Side-chain choices in a minibinder for a Knr4/Smi1-like protein

The target was a Knr4/Smi1-like domain-containing protein. Its binding site combined a helical stretch with neighboring loops and strands, mixing aromatic side chains with acidic and small polar ones.

Target sequence: MGNTPGRDVGCRYAWRDLLQRWSDEWLDPVLHEQERAEPFPDAVRRARWLGTTGVTSGELGALEKRLGVSLPPSYRQFLLTSNGWRSTTPDIHRVLPAHEVGWTRDLDPELVTGWTEGYQGAERVGDEEYFLYGKAQSPTTLRPEYLPHTLKISHTPNATDVYLLNPCVLTPDGEWEAWYLAHWLPGAVRYPSFWDLMNDEYEDFHGERRAQQVHPGTDRTGGRSTA

Starting minibinder, 82 residues long: MSLKEQAEEIVKEAEEGKLDVITATRKLISIFGDEQKKEYKKAIKEYLEKHPDINPNKILANEEIAIPLIKEVVKRVFKKIQ

Computed backbone of the complex, before any changes:
């Protein structure tokens, strides 16, 4: 009788806090004025939210039915918070809304073929090397046999990078391994969850924006000051 | 050897067939600092914008596509950072 309604919906991950902070930083008028570009509509700027309304429980159920799987908790809670996302970093154009996601083999079979052929002849990466997460990981330790089974959840116009979720590798708490796959790595930075992936993407975004500031005193992180 | 000379040697080895595309790219990334990595990524995206006939999904498996790309990108990285 472990049914606790509401505990399974939207409360395990601090998505609202993360995505709001991300939105505020993208919309910072100081940095925007320096670039002179305004990629976001006025309604987005007034709402200070780069996402959209989250999916309903019914819409989420319809997605899972269409895919034939139960989605990992962090990704489910993300969609309930925001049905997709605009740019995470300048490299990723969109995190896809629920109706656009699909299996990589179906949405982008050439991606599967290209990476599989590029890694042709490489020995399969053993578990000791593959399951190193964090700074010890080499992104070139790709297992291309997983690619056709991944869920494609992002879009970049030149197909140079993409977010994928890998149900072939289940991680703690019902999560799927999450990938940032990119040609310049080359390979995939792999995370235990979509939550971990998005947090690292935010830190990458945040570090780039901080490095571009012309006001040395606006952020007191230790690595940014020149004495 | 200078960083530029090291990168040019890696490209030369790839042109001679001594390194495959993934190995050459891995070696280049391994010698780059943060600034070179940023320029490398930017240069790849700019190259692909200028060559819309290139299918990015074919790059890694096709040396005839990948080697000219890597060579031009390395040249641009060191032009910009000088």
């Amino acid at each position: 009788m472990g049914n606790t309604p509401g505990r399974d919906v939207g409360c395990r991950y601090a998505w609202r806090d993360l995505l709001q902070r991300w939105s505020d930083e993208w919309l910072d008028p100081v940095l925007h004025e320096q670039e002179r570009a305004e990629p976001f509509p006025d309604a987005v700027r007034r709402a200070r939210w780069l996402g959209t309304t989250g999916v309903t429980s019914g819409e989420l159920g319809a997605l899972e039915k269409r895919l034939g799987v139960s989605l990992p908790p962090s990704y489910r809670q993300f969609l309930l918070t925001s049905n997709g996302w605009r740019s995470t970093t300048p490299d990723i154009h969109r995190v896809l809304p629920a109706h656009e996601v699909g299996w990589t083999r179906d949405l982008d079979p050439e991606l599967v073929t290209g990476w599989t052929e590029g890694y042709q002849g490489a020995e399969r990466v053993g578990d000791e090397e593959y399951f190193l997460y964090g700074k010890a990981q080499s992104p070139t330790t790709l297992r291309p046999e997983y690619l056709p089974h991944t869920l494609k959840i992002s879009h970049t116009p030149n197909a140079t990078d993409v977010y994928l979720l890998n149900p072939c590798v289940l991680t703690p708490d019902g999560e799927w391994e999450a990938w940032y796959l990119a040609h310049w790595l080359p390979g995939a930075v792999r995370y235990p969850s979509f939550w971990d992936l998005m947090n690292d993407e935010y830190e990458d975004f945040h570090g780039e924006r901080r490095a571009q500031q012309v006001h040395p005193g606006t952020d007191r992180t230790g690595g940014r000051s020149t004495a | 050897m200078s960083l530029k000379e090291q990168a040019e040697e890696i490209v030369k080895e790839a042109e001679e067939g001594k390194l495959d595309v993934i190995t050459a790219t891995r070696k280049l990334i391994s010698i780059f600092g943060d600034e070179q990595k940023k320029e490398y990524k930017k240069a790849i995206k700019e190259y692909l914008e200028k060559h819309p006939d290139i299918n990015p999904n074919k790059i890694l498996a096709n040396e005839e596509i990948a080697i000219p790309l890597i060579k031009e990108v390395v040249k641009r990285v060191f032009k910009k950072i000088q």

All structures and binding effects described here were predicted by computer, and none is an experimental result.

In the starting model, the binder's second helix lay against target Gly118, Tyr119, Thr140 and Pro186. Its third helix covered target Trp184 and paired lysines with target Asp91 and Glu208. A binder loop ran along the target helix that carries Glu110 and Trp115. Each variant made one substitution in the best design so far and was compared with it.

1. Giving the binder A61L resulted in no real change in predicted binding. Ala61, in the binder's loop, touched target Glu117, and the longer leucine also reached Gly114 and Gly118 on the same helix. Covering more of that surface brought no evident benefit, so the starting design stayed.

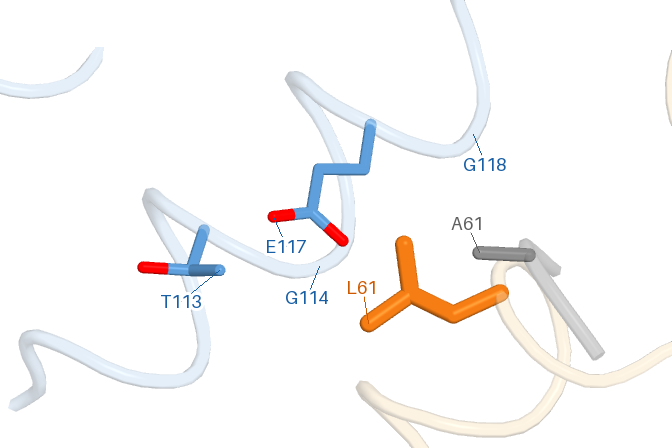
A61L, with the old side chain in gray, the new one in orange, and target Thr113, Gly114, Glu117 and Gly118 in blue. These views use one predicted model apiece and draw its polar contacts as dashes; some don't hold up in repeat predictions, and the text doesn't count them.

2. With R26N, the modelled association with the target seemed to hold. Arg26, on the binder's second helix, hydrogen-bonded to target Thr140. The shorter, neutral asparagine still rested against that threonine but gave up the bond, which suggested that the bond was dispensable here. Arginine was retained.

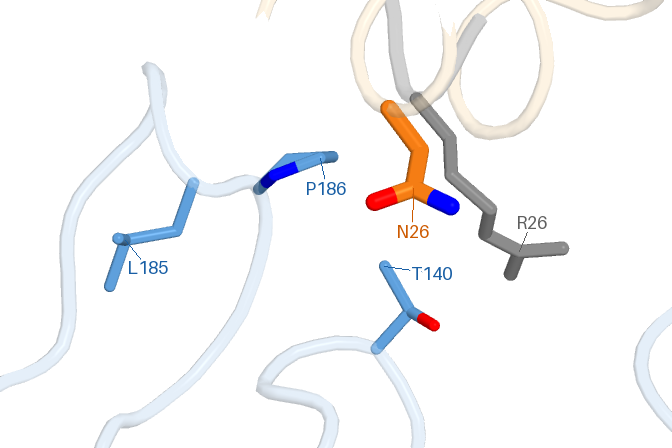
R26N beside target Thr140, Leu185 and Pro186.

3. For the N55Y variant, predicted binding deteriorated, and the substitution was dropped. Asn55 in the binder's loop had hydrogen-bonded to target Glu110, whereas tyrosine found no stable partner. Binder Asn57 also lost touch with Glu110. The large ring may have been hard to accommodate without disturbing the neighboring loop residues.

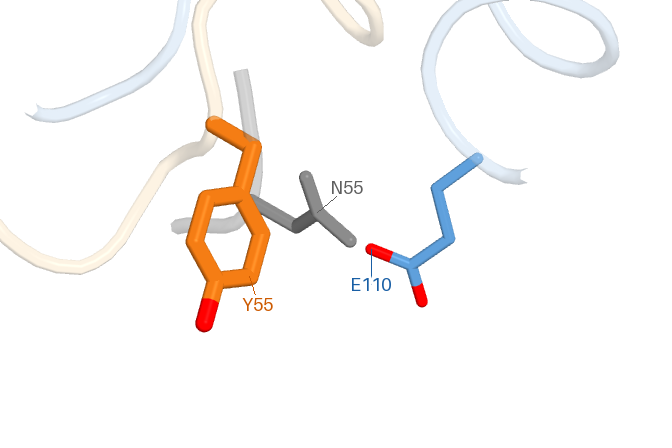
N55Y with target Glu110.

4. I29L in the binder was expected to raise affinity, and this variant became the best design so far. On the second helix, isoleucine had only grazed target Trp184 and Leu185, and leucine only grazed Leu185, so the direct contacts did not explain the gain. Leucine generally suits a helix better than isoleucine, which branches close to the backbone, and that may have helped. Elsewhere, binder Pro56 met target His183, while binder Leu60 traded His183 for Pro186.

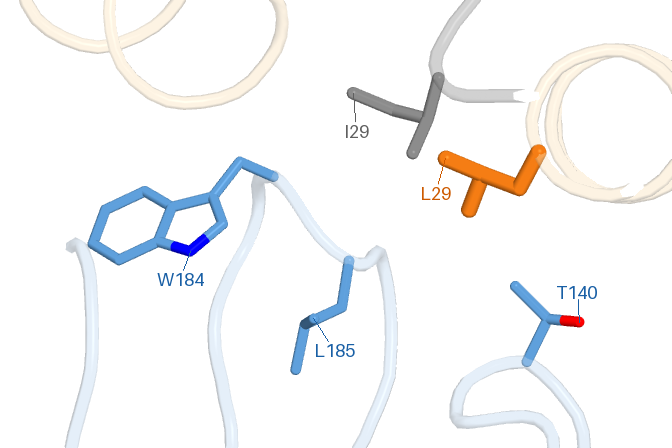
I29L near target Thr140, Trp184 and Leu185.

5. The I22P substitution severely compromised predicted affinity and was discarded. Both residues touched target Tyr119 from the binder's second helix, but with proline, binder Arg26 lost its hydrogen bonds to target Thr140. Proline lacks a backbone amide hydrogen and restricts the chain's geometry, so it may have distorted how this helix sat. The lost bonds alone seemed an insufficient explanation, given the tolerance of R26N.

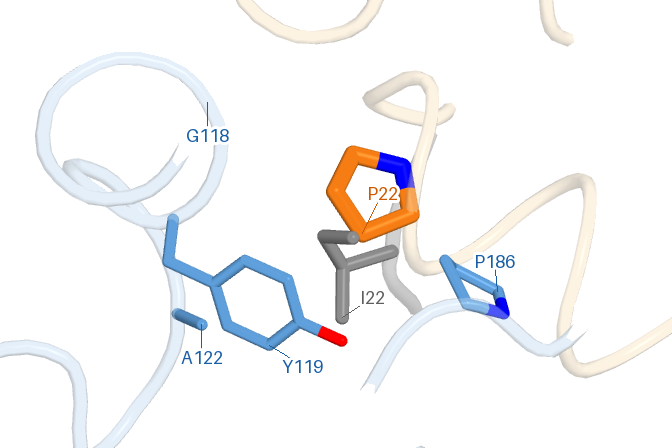
I22P with target Gly118, Tyr119, Ala122 and Pro186.

6. When the binder took on K58Y, the result was an improvement in predicted binding, and the substitution was carried forward with I29L. Lys58 in the loop had no lasting contact with the target, whereas tyrosine lay against target Thr113 and Gly114. Glycine leaves a helix surface exposed, plausibly a good resting place for a flat ring. The binder also shifted, bringing its Arg26 to target Tyr119, Pro139 and Thr141, so the benefit may not have been purely local.

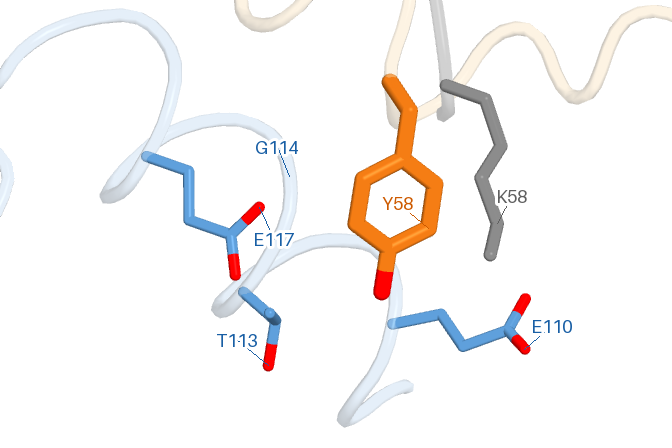
K58Y beside target Glu110, Thr113, Gly114 and Glu117.

7. With I22P, now made in the I29L+K58Y design, the computed association seemed to deteriorate. Proline again kept the contact with target Tyr119, but the binder moved, and its Arg26 lost hydrogen bonds to Tyr119 and the backbone of Thr140. A penalty in both backgrounds supported the idea that proline suited this helix poorly. Ile22 stayed.

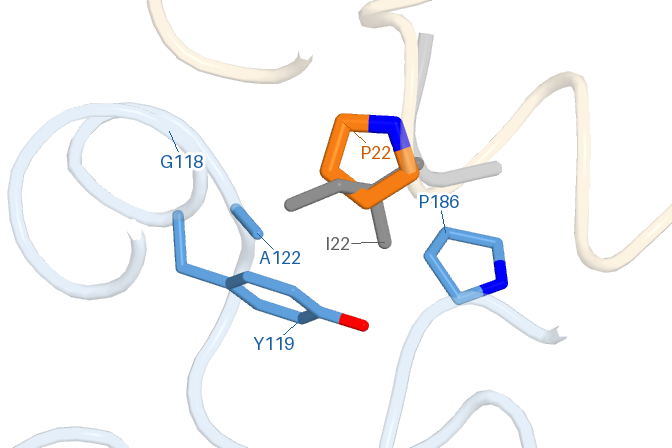
I22P near target Gly118, Tyr119, Ala122 and Pro186.

8. For the Y40F variant, binding was predicted to persist about unchanged. Tyr40 on the binder's third helix only brushed target Trp184, and phenylalanine did the same. The two differ by a hydroxyl group, which apparently contributed little here. Tyrosine was kept.

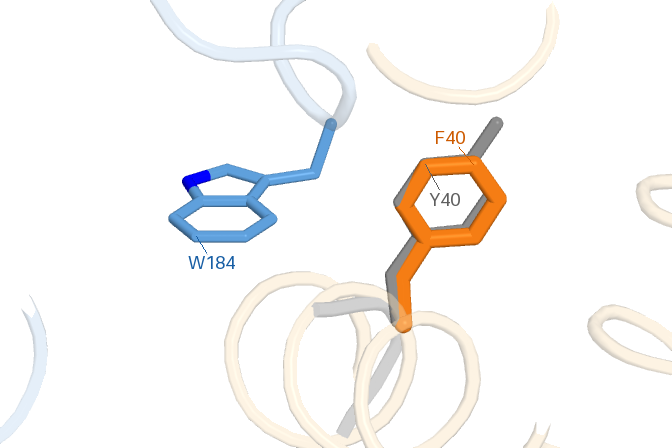
Y40F with target Trp184.

9. P56R in the binder was expected to lower affinity sharply, and it was rejected. Pro56 in the loop had nestled against target Thr160 and His183. Arginine still touched Thr160 and made a hydrogen bond from its backbone to His183, but lost the close fit against that histidine. Proline's compact ring probably both filled this spot and held the loop in shape, jobs that a long, flexible side chain would do poorly.

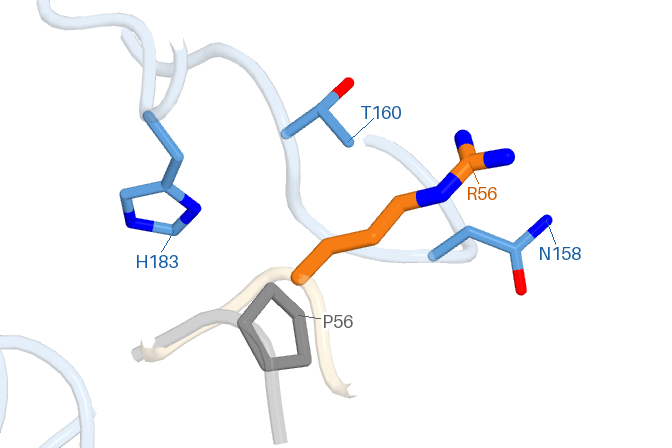
P56R among target Asn158, Thr160 and His183.

10. The L60I substitution spared predicted affinity. Leu60 in the binder's loop leaned on target Trp115, and isoleucine kept that contact while adding Gly118 and Pro186 as the binder shifted. Either hydrophobic shape appeared to suit this largely nonpolar patch. With no advantage to the swap, leucine remained.

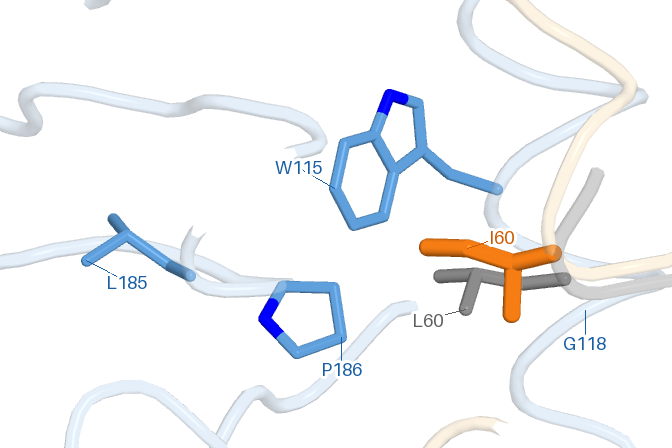
L60I with target Trp115, Gly118, Leu185 and Pro186.

11. Giving the binder K41R produced no appreciable change in modelled binding. Lys41 on the third helix formed a salt bridge with target Asp91 and lay against Trp184. Arginine preserved both interactions and added a hydrogen bond to target Tyr180. A positive charge on a long side chain seemed to serve in either form, and lysine was retained.

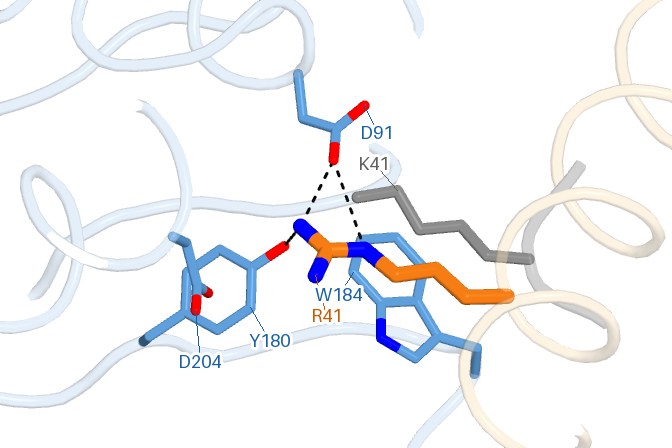
K41R near target Asp91, Tyr180, Trp184 and Asp204.

12. With A61L, this time in the I29L+K58Y design, the predicted association seemed to weaken, so alanine stayed. Leucine exchanged alanine's contact with target Glu117 for Trp115 and Gly118. Meanwhile binder Asn55 lost its hydrogen bond to target Glu110, and binder Asn57 left Glu110 and Leu111. The same substitution had been neutral in the starting design, so the loop may now have had less room for extra bulk.

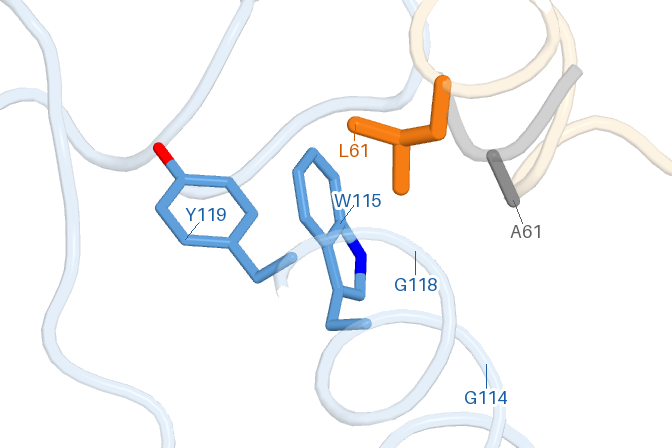
A61L, with the old binder laid onto the new pose, beside target Gly114, Trp115, Gly118 and Tyr119.

13. For the I44F variant, predicted binding improved, making I29L+K58Y+I44F the best design so far. Ile44 on the binder's third helix had touched target Trp184, and phenylalanine reached both Trp184 and His183. Its broad ring probably matched these aromatic neighbors better. The binder also settled into a different position, with its Ile22 and Arg26 against target Thr140, which may have contributed.

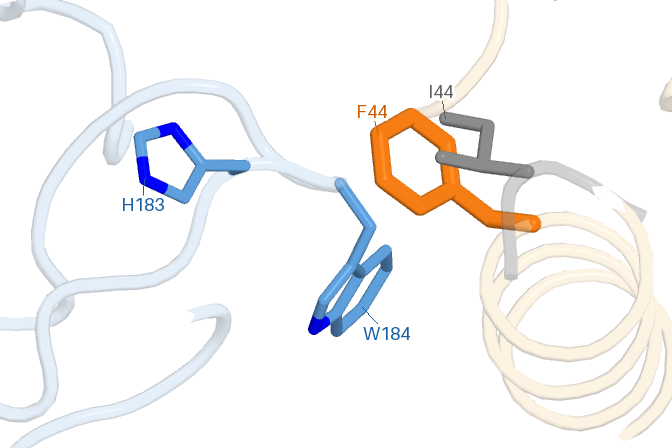
I44F beside target His183 and Trp184.

14. N55H in the binder was expected to leave affinity intact. Histidine gave up the loop asparagine's hydrogen bond to target Glu110 and made only a glancing contact with Ala159. N55Y had lost the same bond in an earlier background, so its penalty more likely reflected tyrosine's size or that different context than the bond alone. Asparagine was kept.

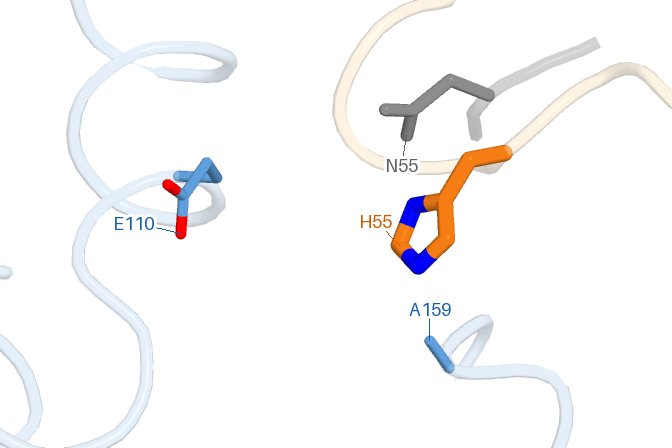
N55H with target Glu110 and Ala159.

15. The L60H substitution preserved computed affinity and was not adopted. In this design, the loop's Leu60 contacted target Trp115, Gly118, Tyr119 and Pro186. Histidine kept Trp115, met His183, and hydrogen-bonded to the target backbone at His183 and Leu185. These polar interactions may have made up for the nonpolar contact it surrendered.

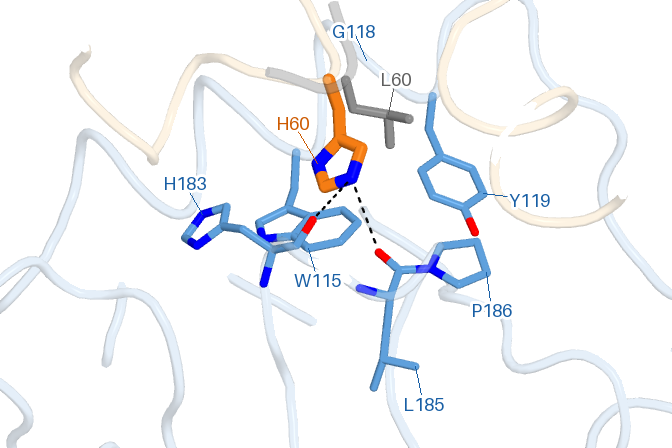
L60H among target Trp115, Gly118, Tyr119, His183, Leu185 and Pro186.

16. When the binder took on R26D, predicted binding stayed about the same. Arg26 on the second helix had hydrogen-bonded to both the backbone and side chain of target Thr140, while aspartate bonded to Ser138 and Thr140. Hydroxyl groups can donate or accept hydrogen bonds, which may explain why this target loop tolerated a reversal of charge. Arginine remained.

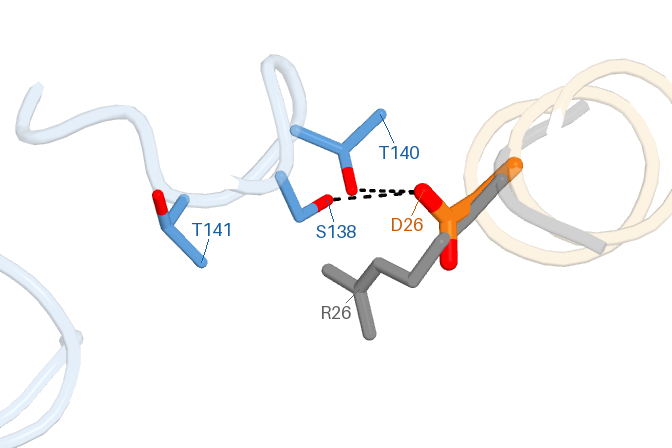
R26D near target Ser138, Thr140 and Thr141.

17. With R26H, the modelled association seemed to hold. Histidine let go of target Thr140, rested against Pro139 and Thr141, and hydrogen-bonded to the backbone of Pro186. Together with asparagine and aspartate, it suggested that this part of the target offered polar side chains several comparable arrangements. The substitution was not carried forward.

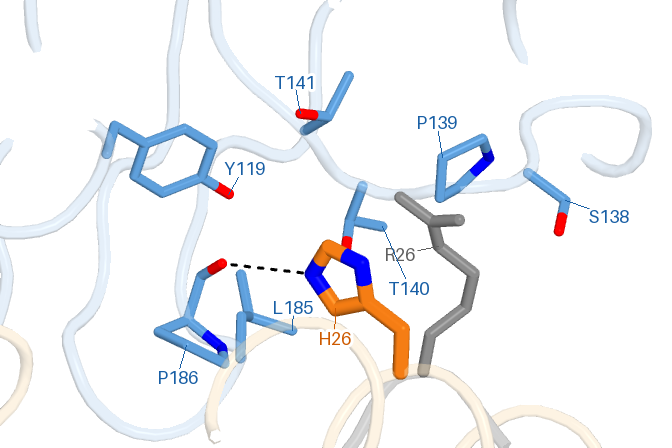
R26H with target Tyr119, Ser138, Pro139, Thr140, Thr141, Leu185 and Pro186.

18. For the K37V variant, binding was predicted to remain essentially unchanged. Lys37 on the binder's third helix only skimmed target Trp184, and valine made fuller contact. Other binder residues already surrounded that tryptophan, so another small hydrophobic group may have had little to add. Lysine stayed.

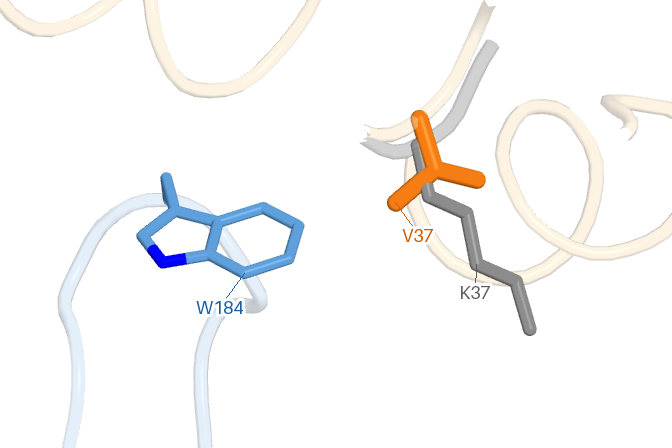
K37V beside target Trp184.

The best design overall was I29L+K58Y+I44F. It was predicted to bind far better than the starting design, and its interface was modelled with confidence.

Final sequence: MSLKEQAEEIVKEAEEGKLDVITATRKLLSIFGDEQKKEYKKAFKEYLEKHPDINPNYILANEEIAIPLIKEVVKRVFKKIQ

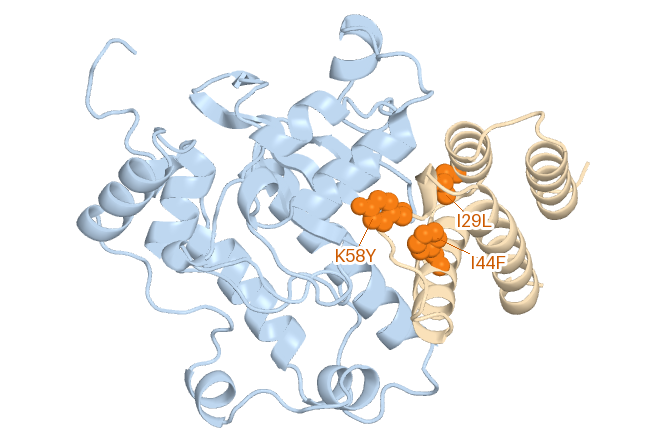
The whole final complex, with the target in pale blue, the binder in pale orange, and the side chains changed by I29L+K58Y+I44F as orange spheres.

So what did this target want from a binder? The predictions favored aromatic rings at two places: binder Phe44 against target His183 and Trp184, and binder Tyr58 over target Gly114. They also preferred leucine to isoleucine at binder position 29, which ended up against target Trp184 and Leu185. Binder Pro56 was worth keeping beside target Thr160 and His183, as was binder Ile22 beside Tyr119, although each was compared with only one alternative.

Around these contacts, binder Lys38, Lys41 and Lys45 supplied positive charges for the target's acidic Glu208, Asp91 and Asp161, though no variant tested removing those charges. Binder position 60 accepted leucine, isoleucine or histidine, all of which maintained contact with target Trp115. Position 26 accepted polar side chains of varied size and charge.

The predictions argued against proline at binder position 22, arginine at 56, tyrosine at 55 and, once Leu29 and Tyr58 were present, leucine in place of the small Ala61. Extra contact alone often changed nothing. The favored design placed rings on the target's aromatic loop and exposed helix surface while keeping the residues that appeared to hold the binder's own helix and loop in shape.